Interviewer: The target is an ABM domain-containing protein: MYSIIVKTKLKPGTTQAFLDAMLPNAEASVRDEPGCHTFDVLQDRADPELFWLYEIYQDEAALAAHKETPHYQASRAVVNELIAEQSVIRADVLAVNPTR

The starting minibinder is: SDDEIPGESMSQRLSRRARAVVAALVRIFAAKTKEEFLRLVRELVKMLRRYGMAHMSKAIAKKLDKKGAKLNVPSVEEFMAAQ

Backbone model:
Amino acid sequence: MYSIIVKTKLKPGTTQAFLDAMLPNAEASVRDEPGCHTFDVLQDRADPELFWLYEIYQDEAALAAHKETPHYQASRAVVNELIAEQSVIRADVLAVNPTR
Amino acid sequence: SDDEIPGESMSQRLSRRARAVVAALVRIFAAKTKEEFLRLVRELVKMLRRYGMAHMSKAIAKKLDKKGAKLNVPSVEEFMAAQ
Repeated sequence: MYSIIVKTKLKPGTTQAFLDAMLPNAEASVRDEPGCHTFDVLQDRADPELFWLYEIYQDEAALAAHKETPHYQASRAVVNELIAEQSVIRADVLAVNPTR
Repeated sequence: SDDEIPGESMSQRLSRRARAVVAALVRIFAAKTKEEFLRLVRELVKMLRRYGMAHMSKAIAKKLDKKGAKLNVPSVEEFMAAQ
């Protein structure tokens, strides 16, 4: 399996708008995409404008398919205006607990 | 302006508007016919104008170009600008 960890720093005052746009994408990703195993939305405890998206896909092709979905594209079109900075960690999943 | 709720904070208004725009975009990206796509895009343009978010139209049009091309819409940006 293939993981991305997306670090997202928001523009001031945009936290709730970000969640309103991102949480439907996260839910639909796991619900509607066979190749999306995990999509967790994490907020930093010290900086409420800092988020991490923890995502696990079957493979890189499943991540590419995710980017073609209506829920991803709709979310991205809105959140792009809310994000100050974003970076991505890319990793191979060596173990998942509990196992799948 | 014409979409204001008394006592609503700036953050609450931005949140409500973001939810509405995302919901509209999900329907646009899921559209299966040119006619449905264009109808939904027209409604989105009115929404963005009503919300004072018309500056987002170019970025949104760019995101819609691939979907529009699949439905034989040659330029989403030109269509949105004409509304």

Designer: Every structure and binding outcome here is a computational prediction, not a measurement.

Interviewer: Does changing the binder's K66->F hurt binding to the target?

Designer: Yes, predicted binding suffers. K66, on binder helix 3, forms a salt bridge with target E68, which phenylalanine cannot do. That may explain the loss, though the variant has no reliable pose to inspect. The start remains our baseline.

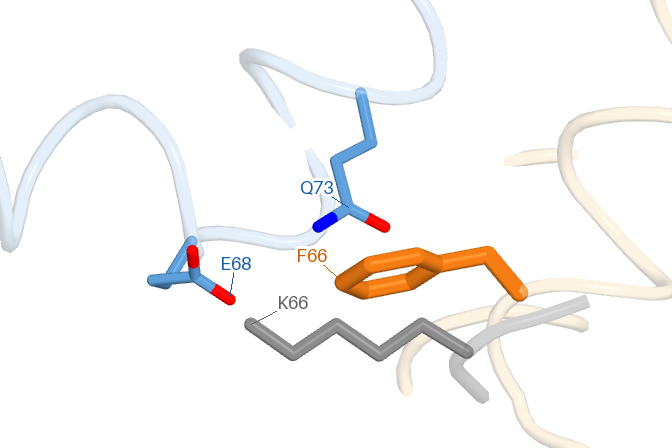
K66->F near target E68 and Q73, with the old side chain gray, the new one orange and target residues blue. Dashes in these pictures mark polar contacts in a single prediction; the description keeps to bonds found in a majority of the models.

Interviewer: Does L14->V/A30->L do anything to binding at all?

Designer: Yes, it is predicted to weaken it, so neither change stays. On binder helix 1, L14 rests against target A17, and A30 against target P70. Leucine might crowd that proline, but the variant's placement is uncertain, and I can't separate the two changes.

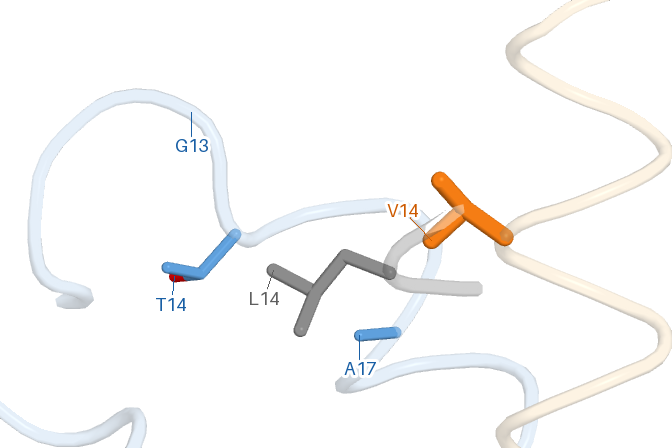
L14->V beside target G13, T14 and A17.

Interviewer: Tighter or looser binding after K63->Y?

Designer: Neither, really, in the prediction. K63 on binder helix 3 touches target A77. Tyrosine keeps that contact, adds target R76 and hydrogen-bonds to target N80. Meanwhile, binder V26 loses target A74 and binder A30 loses target P70, perhaps cancelling the gain. Lysine stays.

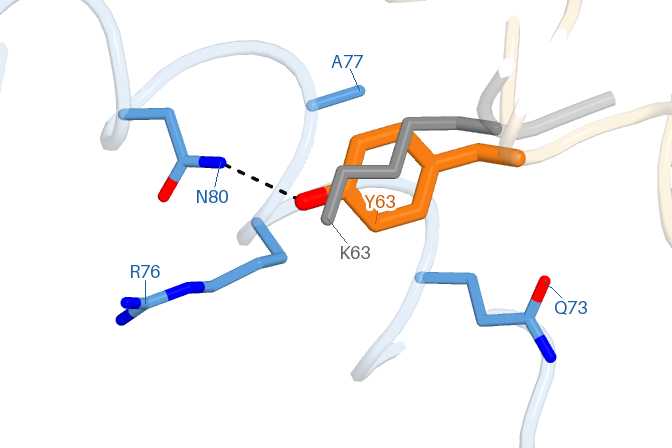
K63->Y with target Q73, R76, A77 and N80.

Interviewer: What is the impact of L14->D/F29->I on binding strength?

Designer: Computed binding strength increases greatly, and this becomes the baseline. On helix 1, D14 gives up leucine's contact with target A17 and finds no steady partner, while I29 meets target P70, Q73 and A74 as phenylalanine does.

Elsewhere, binder A18 shifts from target A17 to D20, and binder V26 gains target P70 and H71. Binder V22 loses target V78, and binder K66 loses its salt bridge. The binder may be settling differently, but this variant alone can't assign the credit.

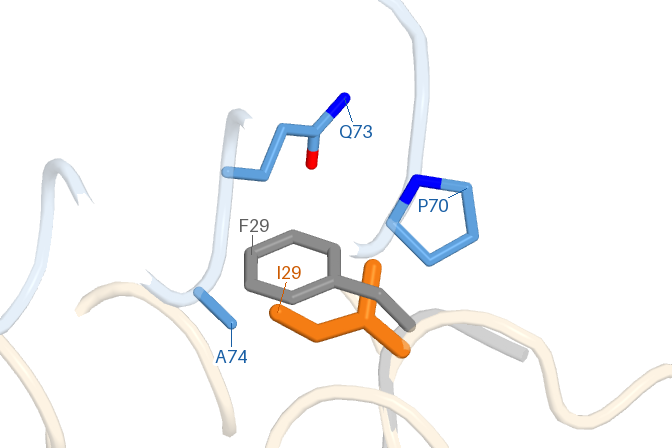
F29->I against target P70, Q73 and A74.

Interviewer: How does R19->N/S57->W compare with that baseline in affinity?

Designer: Its predicted affinity falls far short, so both changes are dropped. Binder R19 on helix 1 forms a salt bridge with target D20, while binder S57 on helix 3 only grazes target A77. No dependable pose emerges, and either the lost charge or tryptophan's bulk could be responsible.

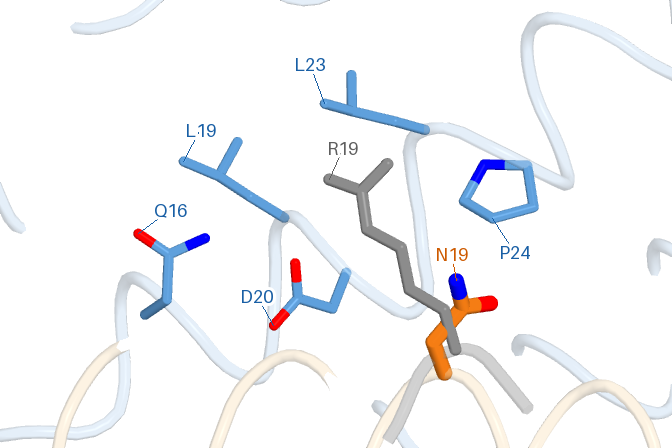
R19->N among target Q16, L19, D20, L23 and P24.

Interviewer: Before I put I29->V on the order sheet, does it hurt binding?

Designer: Yes, modelled binding suffers, so isoleucine stays. The smaller valine still reaches target P70 and Q73 but misses A74, and binder V26 loses target H71. This spot seems to need more hydrophobic bulk.

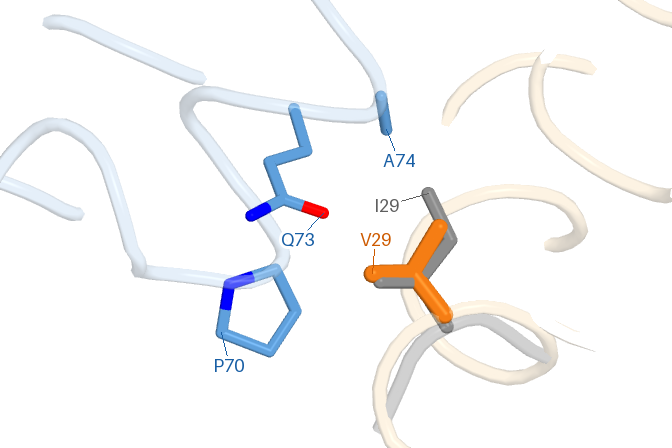
I29->V beside target P70, Q73 and A74.

Interviewer: Does K63->I do anything to binding?

Designer: Yes, it weakens predicted binding sharply. In this baseline, binder K63 hydrogen-bonds to target Q73. Isoleucine is shorter and has no polar tip, a plausible cause, although its own contacts are unresolved. We keep lysine.

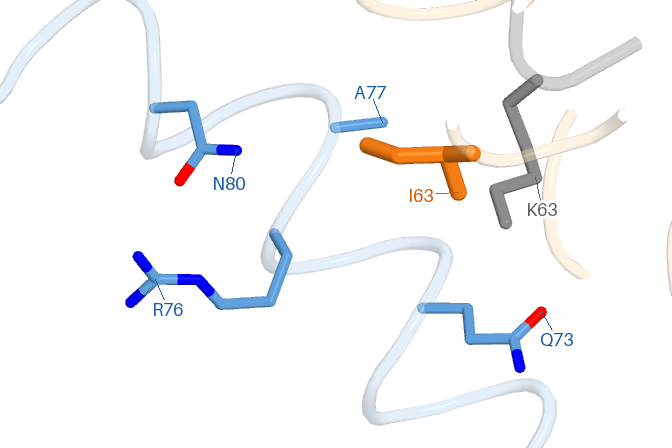
K63->I near target Q73, R76, A77 and N80.

Interviewer: Tighter or looser after A59->M?

Designer: Much looser, as computed, so the baseline holds. A59 on binder helix 3 just brushes target A77 and E81. There may be too little room for methionine, but without a trustworthy pose that remains an inference.

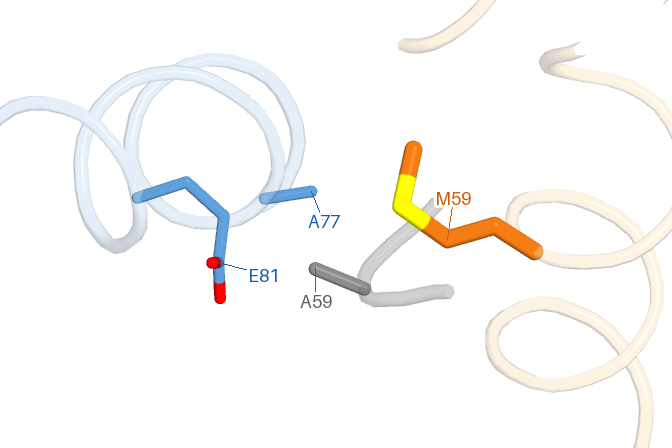
A59->M laid onto the earlier design's pose, with target A77 and E81.

Interviewer: How does R19->T affect binding strength?

Designer: Predicted strength decreases steeply, and no clear pose forms. Short, neutral threonine cannot replace arginine's salt bridge to target D20. With R19 changed alone here, the case for keeping its reach and positive charge is stronger, and it stays.

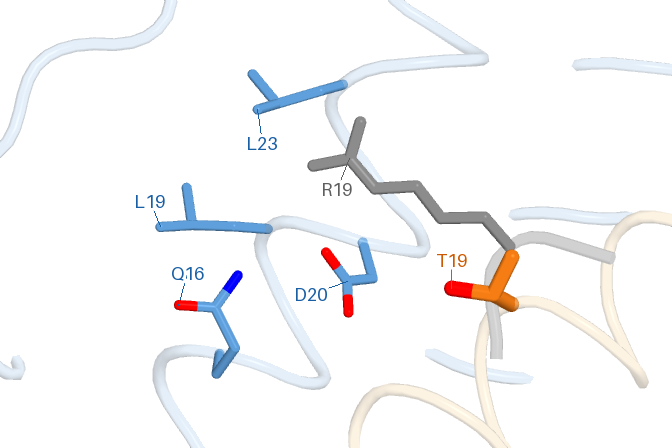
R19->T with target Q16, L19, D20 and L23.

Interviewer: How does V22->M measure up to the baseline?

Designer: It falls far short in expected affinity and is set aside. V22 on binder helix 1 sits against target A21. A compact valine probably suits that close approach better than a long methionine, though the variant cannot be placed with confidence.

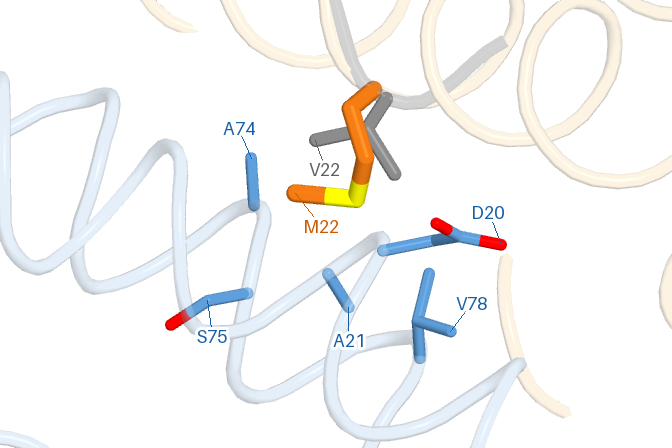
V22->M among target D20, A21, A74, S75 and V78.

Interviewer: Would S15->N/I60->M hurt binding?

Designer: Yes, predicted binding suffers badly, so neither is kept. Binder S15 on helix 1 hydrogen-bonds to target D20, and binder I60 on helix 3 leans on target A77. Longer side chains could disturb either fit, but the new arrangement is uncertain and I can't single one out.

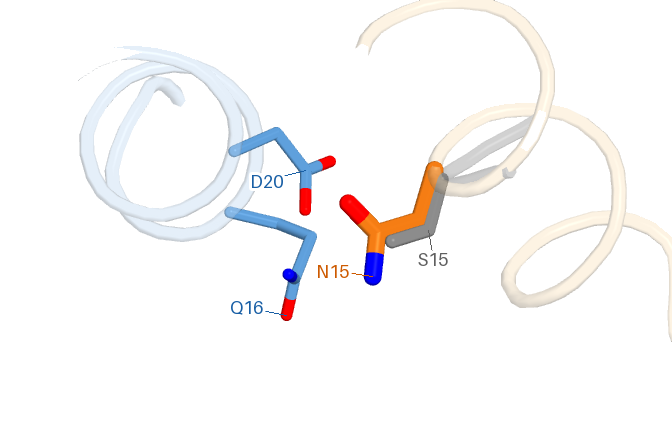
S15->N laid onto the earlier design's pose, with target Q16 and D20.

Interviewer: Does A18->R do anything to binding at all?

Designer: Yes, it strengthens modelled binding and joins the baseline. On binder helix 1, alanine simply touches target D20. Arginine contacts both target A17 and D20 and forms a salt bridge with the latter, which likely explains the gain. Binder K63 also picks up target N80, while binder V26 loses target H71.

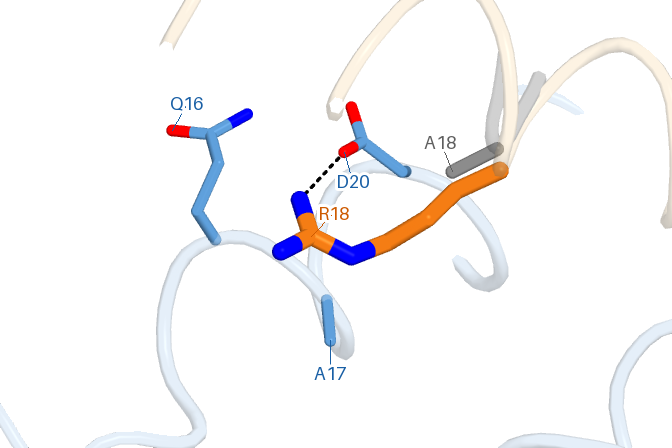
A18->R beside target Q16, A17 and D20.

Interviewer: Tighter or looser with L25->F?

Designer: Looser, by prediction, so leucine stays. L25 on binder helix 1 contacts target A74, and phenylalanine reaches target V78 as well. Binder V26 regains target H71, and binder K63 trades target N80 for a hydrogen bond to the target's A77 backbone and a salt bridge with its E81. Binder A59 loses target E81. These contacts don't readily explain the decline.

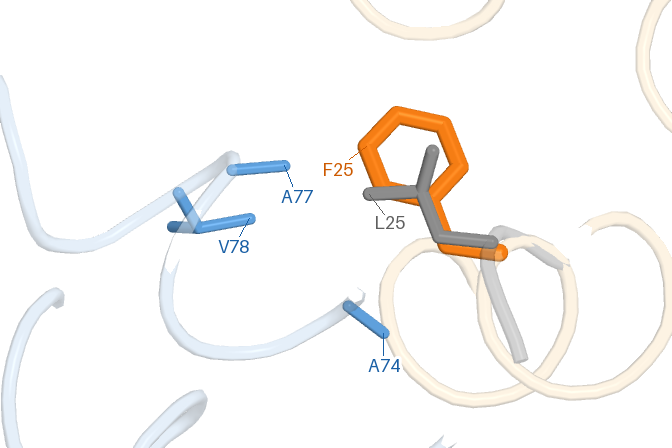
L25->F against target A74, A77 and V78.

Interviewer: What is the impact of I29->F?

Designer: Computed binding strength increases, so phenylalanine returns to the baseline. Both residues touch target P70, Q73 and A74, but the ring may cover them more fully. This suggests L14->D drives the earlier paired gain, though the comparison is imperfect because binder R18 is now present.

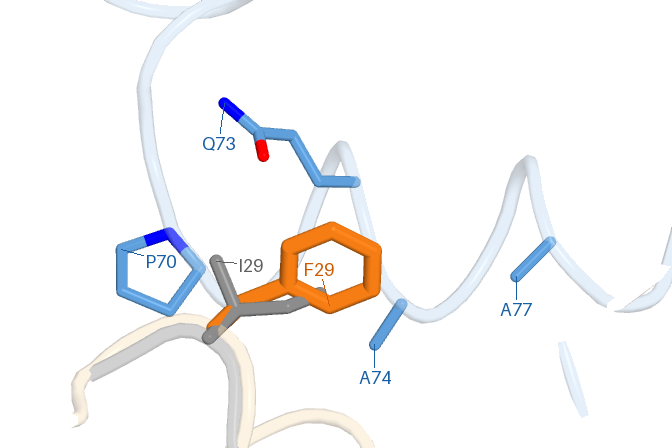
I29->F with target P70, Q73 and A74.

Interviewer: How does L25->I compare with this baseline in affinity?

Designer: It matches it closely in predicted affinity. Both side chains lie against target A74, and their similar size and hydrophobicity probably make them equivalent here. With no gain, leucine stays.

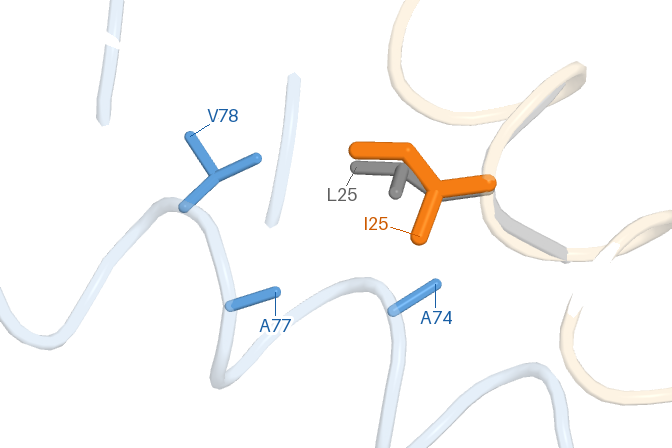
L25->I near target A74, A77 and V78.

Interviewer: On the current baseline, does K63->I hurt binding?

Designer: Yes, binding is expected to suffer, so lysine remains. Either residue touches target A77, so that contact doesn't explain it. Since tyrosine is tolerated on the starting design, this position may prefer a long side chain with a polar end.

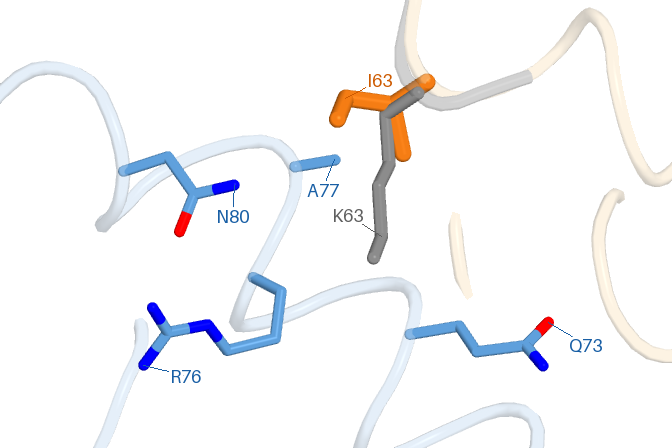
K63->I alongside target Q73, R76, A77 and N80.

Interviewer: Which design comes out best overall?

Designer: The one carrying L14->D/A18->R, predicted to bind far better than the start, with a confidently modelled interface: SDDEIPGESMSQRDSRRRRAVVAALVRIFAAKTKEEFLRLVRELVKMLRRYGMAHMSKAIAKKLDKKGAKLNVPSVEEFMAAQ

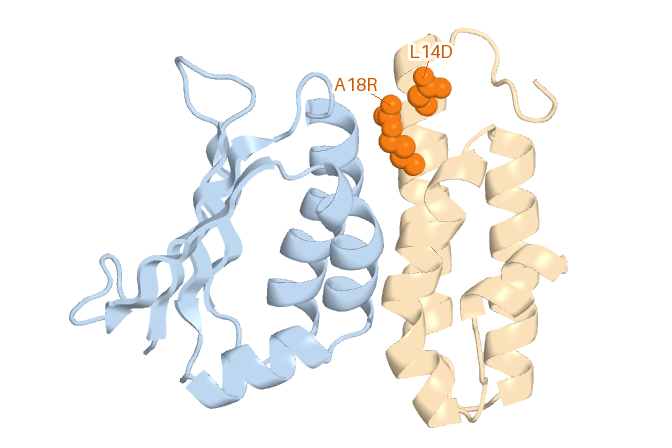
The whole final complex, with the target pale blue, the binder pale orange and side chains that differ from the start as orange spheres.

Interviewer: So what does this target want from a binder?

Designer: The predictions favor surrounding target D20 with polar partners from binder helix 1: a hydrogen bond from S15 and salt bridges from R18 and R19. Aspartate appears useful at binder position 14, despite having no steady contact.

Further along, they favor a fitted hydrophobic face. That means compact V22 on target A21, leucine or isoleucine at 25 on target A74, V26 and A30 against target P70, and an aromatic F29 across target P70, Q73 and A74. On binder helix 3, M56 meets target V78, small A59 meets target E81, and long, polar-tipped K63 meets target A77.

They disfavor short neutral residues at binder position 19, methionine at 22 or 59, phenylalanine at 25 or 66, a smaller side chain at 29, and isoleucine at 63.